# Mutating a minibinder against a Flavobacteriaceae outer membrane protein

The target is an outer membrane protein beta-barrel domain-containing protein from Flavobacteriaceae.

Target sequence: MKKITLLVITILATTTSFAQFDLFGVRAGINMSNLNYESNVPSGNAHRNGFVVGFTAQYGITEKFSIAPEIQYSAEGAKDEALRIDYLNLPVFFKYTMWEKVSVGLGPQMGLKIHEYEDGFRNLVFSGVVGAEYIFLDDFYVDVRYVYGFSNVYDDDQPLEASNHNIQVGVGIKIF

Starting minibinder, 71 residues: SEEEKFKKKKEKLKAVLKKHMPIVQADVKKALKDGEDQGLSDDEVIKKITDAILKFMNSPEIIKAILDILQ

Computed backbone of the complex, before any changes:
């Protein structure tokens, strides 16, 4: 459950050198998220504009292929307050560098519920992420991502079923 | 030039972020250690870790460096 997340965070937090990463950076951005219901869409179900902030690391496997784990705080869900869900997200991106400054990637994402404005949302959700990024000014990058939620966001004892979807635009800066 | 002014602001932002990175790392390590030592629930530890990340992102010095770039 949450122990895998804590293990990953423990491993990252105990590093004594960030130089072992090809990139270690800070990322911030905006979400346009929505809940896709199986039936009977609640009246407040429109896109939520939220923010995302966190850290990213990147390990080069080959000249063109890399793995990039992240830890992100992300405001998601839908527009109405009752449908808002805040997550601690752990995406793992598999990136392919198409050109010197342009990469595309995809990967799994695990989301841990940190905050809900009404009860009933599941603690742990899984998603798929696809995206592209562009490096500029040597150390900055901009990215766009689409996050497709595979998990029902509601607990098993709830009558509603929905998945969370998110279009995310981010800017990051390499600091190590 | 305008390009040189921007690069100075960028390097200042990087320096401020690098200065604060050990602080957030220490806060996360303490949350993990306290969780083990005190038997805190996983939710309590995750909340403490989240608070450390948000504290870093809301640092006035970092916010000022970002605003300087935007102006």
């Amino acid at each position: 459950m949450k122990k895998i997340t804590l293990l990953v965070i423990t491993i990252l937090a105990t590093t004594t050198s960030f130089a072992q990463f090809d990139l270690f950076g800070v990322r911030a951005g905006i979400n346009m998220s929505n809940l896709n219901y199986e039936s009977n869409v609640p009246s407040g179900n429109a896109h939520r504009n939220g923010f995302v902030v966190g850290f990213t690391a990147q390990y080069g496997i080959t000249e063109k292929f890399s793995i990039a784990p992240e830890i992100q705080y992300s405001a998601e869900g839908a527009k109405d307050e009752a449908l808002r869900i805040d997550y601690l997200n752990l995406p793992v991106f598999f990136k392919y560098t198409m050109w010197e400054k342009v990469s595309v990637g995809l990967g799994p994402q695990m989301g841990l519920k940190i905050h809900e404005y009404e009860d009933g949302f599941r603690n742990l959700v899984f998603s798929g992420v696809v995206g592209a990024e562009y490096i500029f000014l040597d150390d900055f990058y901009v990215d766009v991502r689409y996050v497709y939620g595979f998990s029902n966001v509601y607990d098993d004892d709830q009558p509603l079923e929905a998945s969370n979807h998110n279009i995310q635009v981010g800017v990051g800066i390499k600091i190590f | 030039s305008e390009e040189e002014k921007f690069k100075k602001k960028k390097e200042k932002l990087k320096a401020v972020l690098k200065k604060h990175m050990p602080i957030v790392q220490a806060d996360v390590k303490k949350a993990l250690k306290d969780g083990e030592d005190q038997g805190l629930s996983d939710d309590e530890v995750i909340k403490k870790i989240t608070d450390a990340i948000l504290k870093f992102m809301n640092s006035p010095e970092i916010i000022k460096a970002i605003l300087d770039i935007l102006q």

Two binder helices cover a largely hydrophobic site. Helix 1 runs from the target's loop around Asp139, across strand residues including Ile175 and Phe55, to its N-terminal helix. Helix 2 lies against target Lys2, Leu6, Tyr73 and Val53, among others.

All structures and outcomes here are computed rather than measured. Each round mutates the template, the best binder so far.

## Round 1: Val24Met

Binder Val24, in helix 1, rests against target Phe55. Methionine here is predicted to be severely damaging. No reliable binding arrangement emerges, perhaps because the longer side chain does not fit.

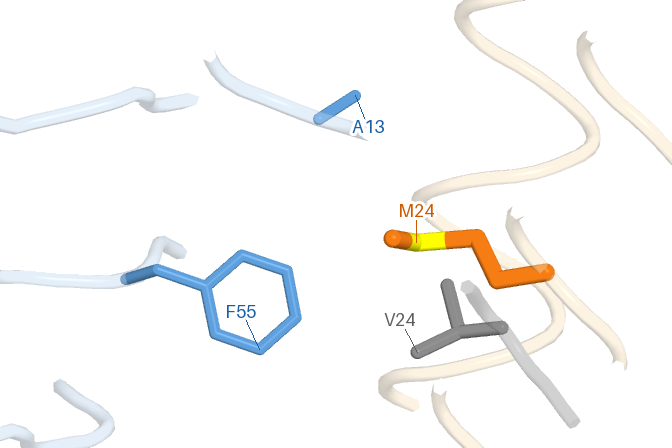
Val24Met near target Ala13 and Phe55, with the old side chain gray, the new one orange and target residues blue. Throughout, dashed lines are the polar contacts of just the one model drawn; the discussion ignores those that don't recur across predictions.

## Round 2: Leu13Ile + Ile46Pro + Ile53Leu + Leu54Tyr

Binder Leu13 touches target Ile173. In helix 2, Ile46 meets target Lys2, Leu6 and Leu112, Ile53 meets Phe55 and Ile71, and Leu54 meets Tyr73. The variant is a far poorer predicted binder and cannot be placed with confidence. Proline may disrupt helix 2, although its effect is not isolated.

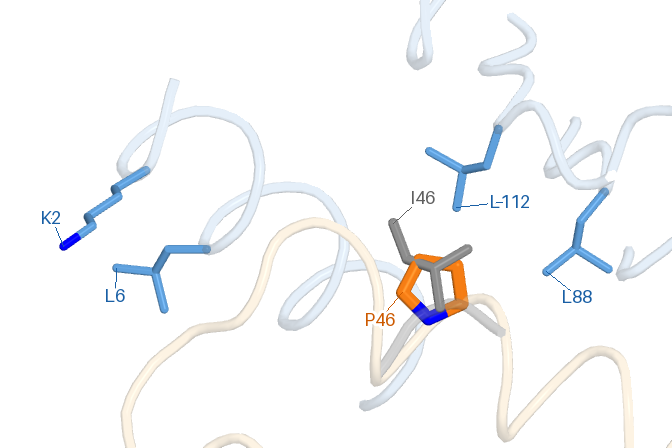
Ile46Pro with target Lys2, Leu6, Leu88 and Leu112.

## Round 3: Lys10Leu + Met21Tyr + Asp42Pro + Asp43Phe

Binder Lys10 and Asp43 form salt bridges with target Asp139 and Lys2, respectively. Binder Met21 sits among target phenylalanines, and Asp42 touches target Lys2 and Leu6. This set comes out far behind in the prediction, with no dependable pose. Removing both charge pairs and introducing proline are plausible causes.

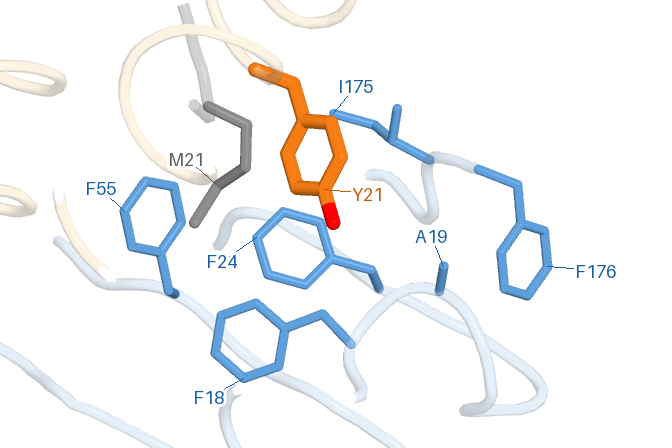
Met21Tyr among target Phe18, Phe24, Phe55 and Phe176.

## Round 4: Lys18Arg

Lys18, in binder helix 1, lies against target Ile175 and Phe176. The mutant is predicted to bind more tightly and becomes the template. Arginine keeps both contacts and adds a hydrogen bond to the Ile175 backbone, which its longer reach and donor-rich guanidinium group probably allow. Elsewhere, binder Asp42 gains a salt bridge with target Lys3.

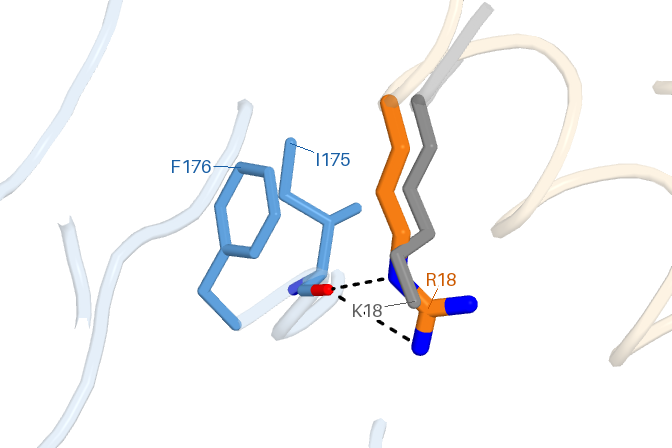
Lys18Arg beside target Ile175 and Phe176.

## Round 5: Gln25Met

Binder Gln25, in helix 1, hydrogen-bonds to the backbone of target Thr15. The mutation is predicted to be damaging. Methionine touches target Thr15, Thr16 and Phe18, but the bond disappears and binder Met21, Val28 and Lys29 lose contacts. Nonpolar packing seems a poor substitute for the amide.

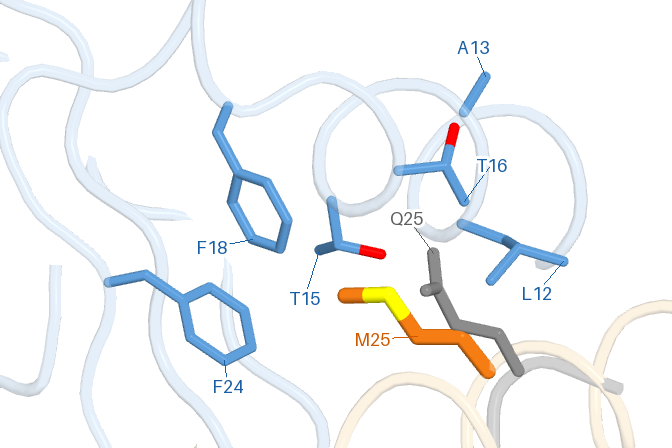
Gln25Met near target Thr15, Thr16 and Phe18.

## Round 6: Ile46Met + Lys47Met + Leu54Phe + Phe56Leu

Along binder helix 2, Ile46 contacts target Lys2, Leu6 and Leu112, Lys47 grazes Ile114, Leu54 meets Tyr73, and Phe56 meets Val26 and Phe55. The combination is predicted to bind much worse. Its placement is uncertain, so contacts cannot explain why, but hydrophobicity alone is apparently insufficient.

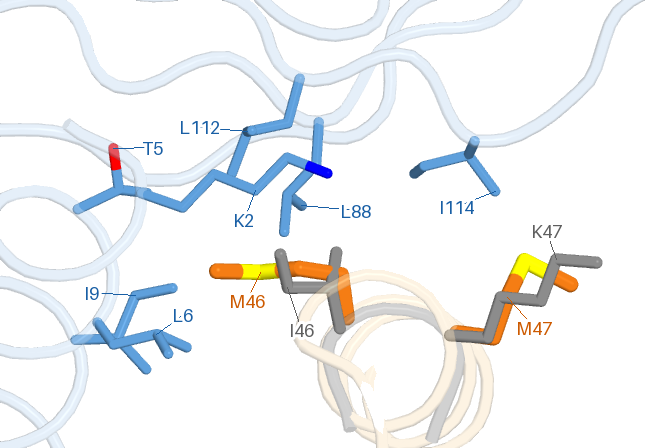
Ile46Met + Lys47Met near target Leu6, Leu112 and Ile114.

## Round 7: Ile46Val + Met57Ala

Binder Ile46 touches target Lys2, Leu6 and Leu112, while binder Met57 covers target Val26, Val53 and Gly54. The pair comes out ahead in the prediction and joins Arg18 in the template. Val46 now sits against target Leu88 and Leu112, Ala57 retains Val53, and binder Leu32 and Leu54 reach target Leu6 and Phe51, respectively, though some other contacts go. Smaller side chains may let helix 2 settle better, but neither mutation can be credited alone.

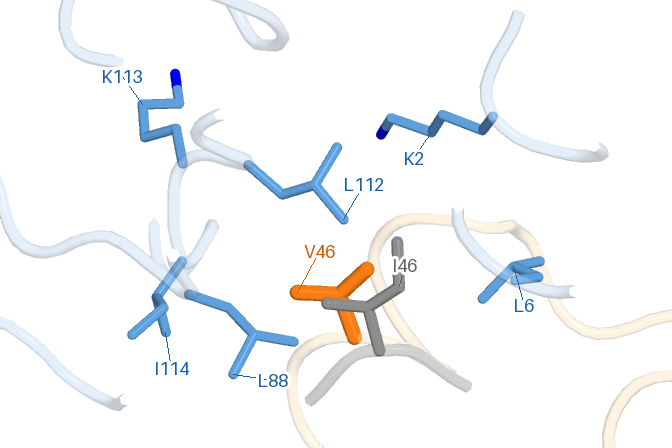
Ile46Val with target Lys2, Leu6, Leu88 and Leu112.

## Round 8: Gln25His + Asp42Tyr + Phe56Leu + Ala57Leu

Binder Gln25 bonds to the target backbone at Ala13 and Thr15. In helix 2, Asp42 touches target Lys2, Phe56 touches Val26 and Phe55, and Ala57 touches Val53. The variant is predicted to bind far more weakly. His25 bonds to target Thr16 instead, Tyr42 moves to Leu112 and Asn123, Leu56 loses Val26, and Leu57 shifts to Phe51. Together these changes suggest a less favorable seating.

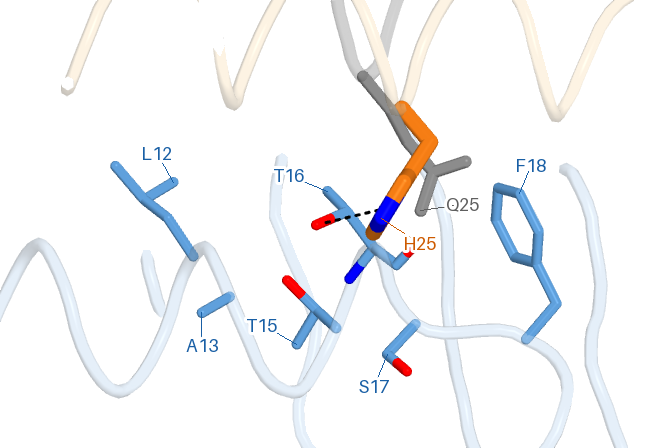
Gln25His near target Ala13, Thr15, Thr16 and Ser17.

## Round 9: Val24Ala

Binder Val24 still contacts target Phe55. Alanine makes a much poorer predicted binder. It also reaches Phe55, but binder Gln25 loses its bond to target Ala13, and binder Lys10 and Leu32 lose some packing. Since methionine also fares badly, this position seems to need valine's intermediate size or branched shape.

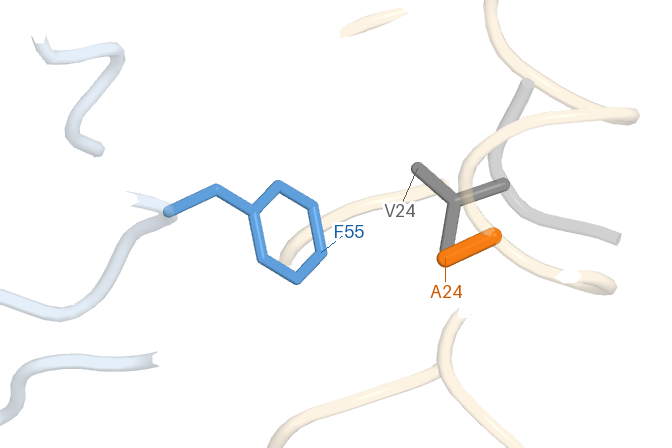
Val24Ala beside target Phe55.

## Round 10: Gln25Met

In the present template, Gln25 bonds to the backbones of both target Ala13 and Thr15. Methionine again comes out behind in the prediction. It merely rests on Thr15, while binder Val28 and Leu32 lose contacts with the target's helix. Glutamine's hydrogen bonds probably hold this stretch in place.

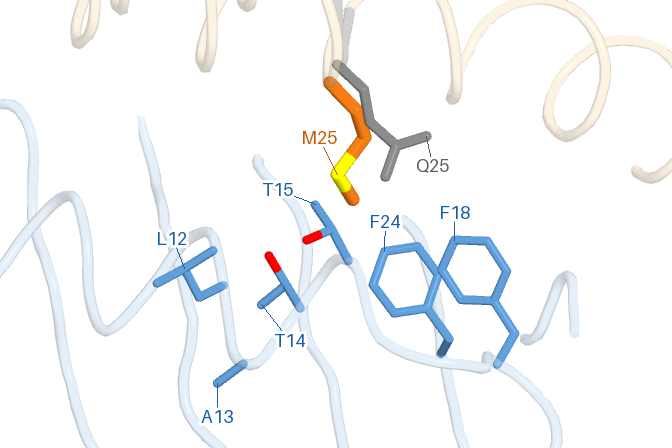
Gln25Met near target Ala13, Thr14 and Thr15.

## Round 11: Lys10Arg + Asp42Leu + Asp43Glu + Phe56Ile

Binder Lys10 pairs with target Asp139 and bonds to the Leu137 backbone. Binder Asp42 and Asp43 engage target Lys2, and Phe56 spans target Val26 and Phe55. These mutations are predicted to be strongly damaging. Arg10 adds a salt bridge to target Asp138, but positions 42 and 43 release Lys2, Ile56 loses Val26, and binder Gln25 loses its backbone bonds. The losses likely outweigh the extra charge pair.

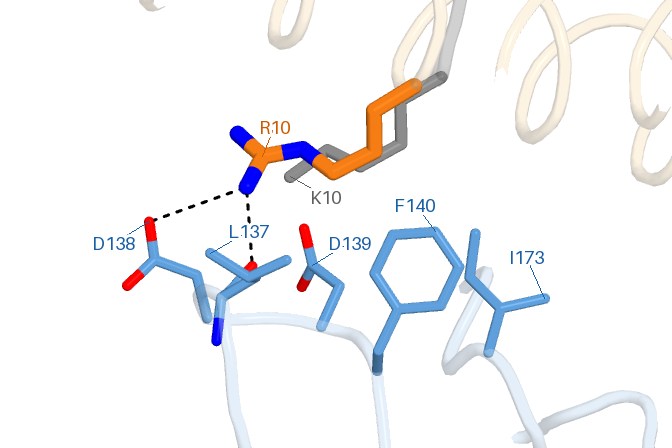
Lys10Arg with target Leu137, Asp138, Asp139 and Phe140.

## Round 12: Gln25Asn + Lys29Ile + Leu32Ile + Ile53Asn

Binder Gln25 bonds to target Ala13 and Thr15, Lys29 touches Thr14, Leu32 touches Leu6 and Thr10, and Ile53 touches Ile71. The result is predicted to bind far worse and has no well-defined pose. Asparagine may be too short at 25 and too polar at 53, though the effects cannot be separated.

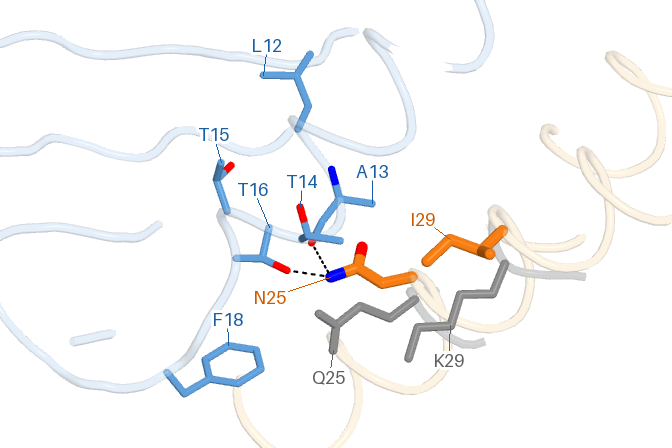
Gln25Asn + Lys29Ile near target Ala13, Thr14 and Thr15.

## Round 13: Met21Phe + Pro22Gln + Lys48Arg + Thr50Gly

Binder Met21 contacts target Phe24, Phe55 and Ile175, and Thr50 contacts target Tyr73 and Ile114. Binder Pro22 and Lys48 have no lasting target partners. This variant is a better predicted binder, and all four mutations enter the template.

Phe21 nestles among target Phe18, Phe24, Phe55 and Phe176. Gly50 only brushes threonine's former partners, binder Ile53 gains target Tyr73, and Gln22 and Arg48 stay off the interface. An aromatic ring plausibly suits the phenylalanine cluster, and replacing proline may steady helix 1, but neither effect is tested alone.

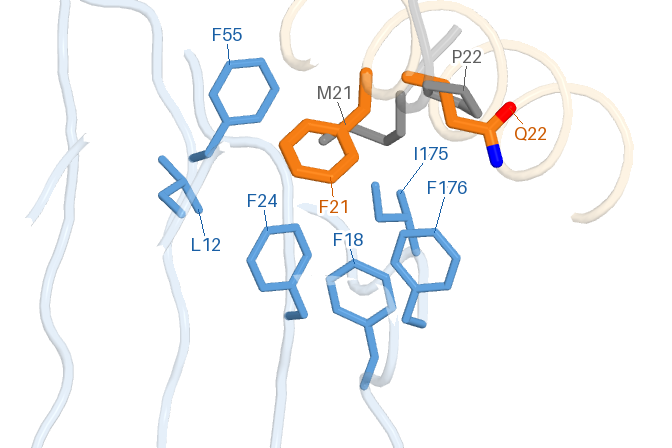
Met21Phe + Pro22Gln with target Phe18, Phe24, Phe55 and Phe176.

## Round 14: Leu17Tyr + Phe21Met + Leu32His + Ala57Asp

Binder Leu17 meets target Val26 and Ile175, Phe21 occupies the phenylalanine cluster, Leu32 meets Leu6 and Thr10, and Ala57 meets Val53. The prediction puts this variant far behind, without a trustworthy pose. Polar or charged groups at nonpolar contacts could be responsible, as could losing the ring at 21.

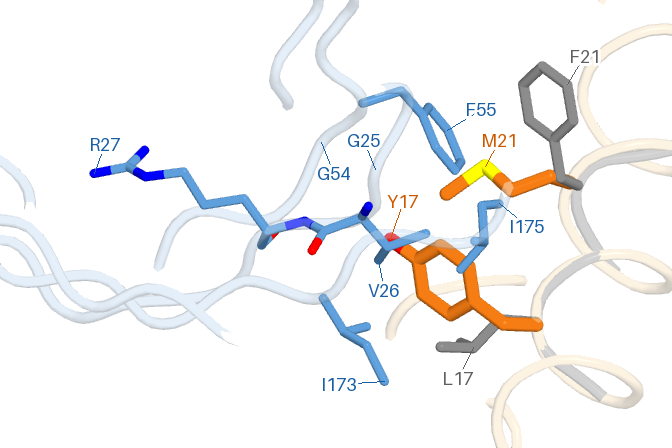
Phe21Met + Leu17Tyr, laid onto the template's pose, near target Val26, Phe55 and Ile175.

## Round 15: Lys47Arg + Lys55Arg

In binder helix 2, Lys47 skims target Ile114 and Lys55 makes no persistent contact. The pair is predicted to be tolerated, with no clear change, and the template stays. The arginines are equally peripheral and keep the charge, which probably explains the tie.

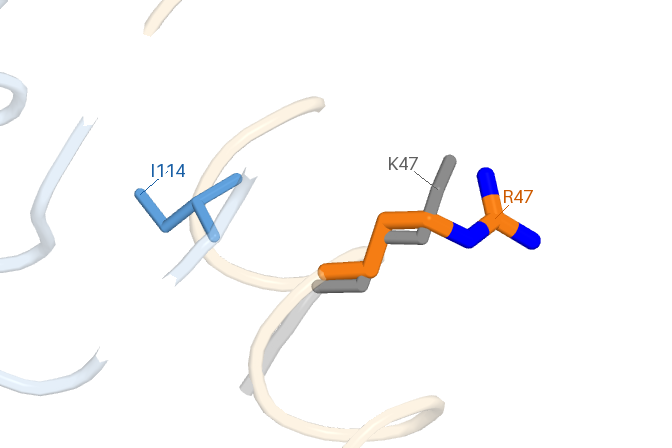
Lys47Arg beside target Ile114.

## Round 16: Lys14Tyr

Binder Lys14, in helix 1, forms a salt bridge with target Asp139 and leans on Ile173. The mutant is predicted to bind more weakly. Tyrosine hydrogen-bonds to Asp139 and keeps Ile173, but binder Lys10 loses its own links to target Asp139 and Leu137. This acidic loop appears to prefer a positive partner.

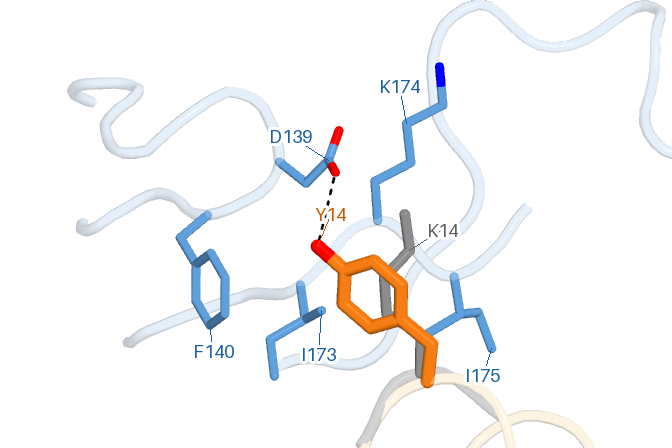
Lys14Tyr near target Asp139, Phe140 and Ile173.

## Round 17: Gln38Lys

Binder Gln38, in helix 1, has no stable contact with the target. Lysine comes out about level in the prediction and is not carried forward. It also finds no partner, so the added charge presumably matters little.

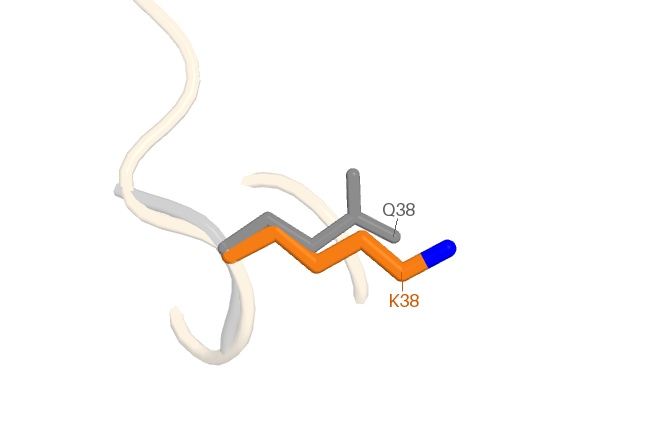
Gln38Lys, with no target residue near enough to draw.

## The best design and what the target favors

The best design comes from round 13 and carries Lys18Arg + Met21Phe + Pro22Gln + Ile46Val + Lys48Arg + Thr50Gly + Met57Ala. It is predicted to bind far better than the start, with a confidently modelled interface.

Final sequence: SEEEKFKKKKEKLKAVLRKHFQIVQADVKKALKDGEDQGLSDDEVVKRIGDAILKFANSPEIIKAILDILQ

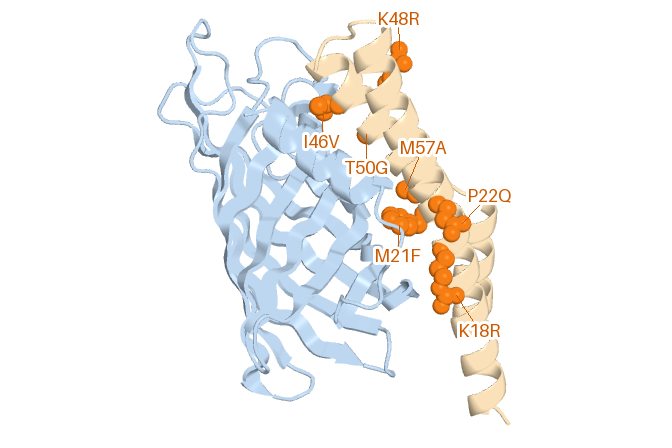
The whole final complex, with the target pale blue, the binder pale orange and side chains that differ from the start as orange spheres.

On binder helix 1, the predictions favor a hydrophobic center: Leu17 against target Val26 and Ile175, Phe21 in the aromatic cluster, and Val24 against target Phe55. Polar anchors flank it. Binder Lys10 and Lys14 pair with target Asp139, while Arg18 and Gln25 hydrogen-bond to the target backbone. The evidence is most direct at binder positions 14, 18, 24 and 25, each mutated alone.

On helix 2, they favor compact Val46 and Ala57 alongside larger hydrophobic Ile53, Leu54 and Phe56, with Asp42 and Asp43 facing target Lys3 and Lys2. These preferences come from combined mutations and are less certain.

The predictions argue against resizing binder Val24, replacing the amide of Gln25 or removing the charge of Lys14. More tentatively, they discourage new prolines in helix 2 and polar groups against the target's hydrophobic strands.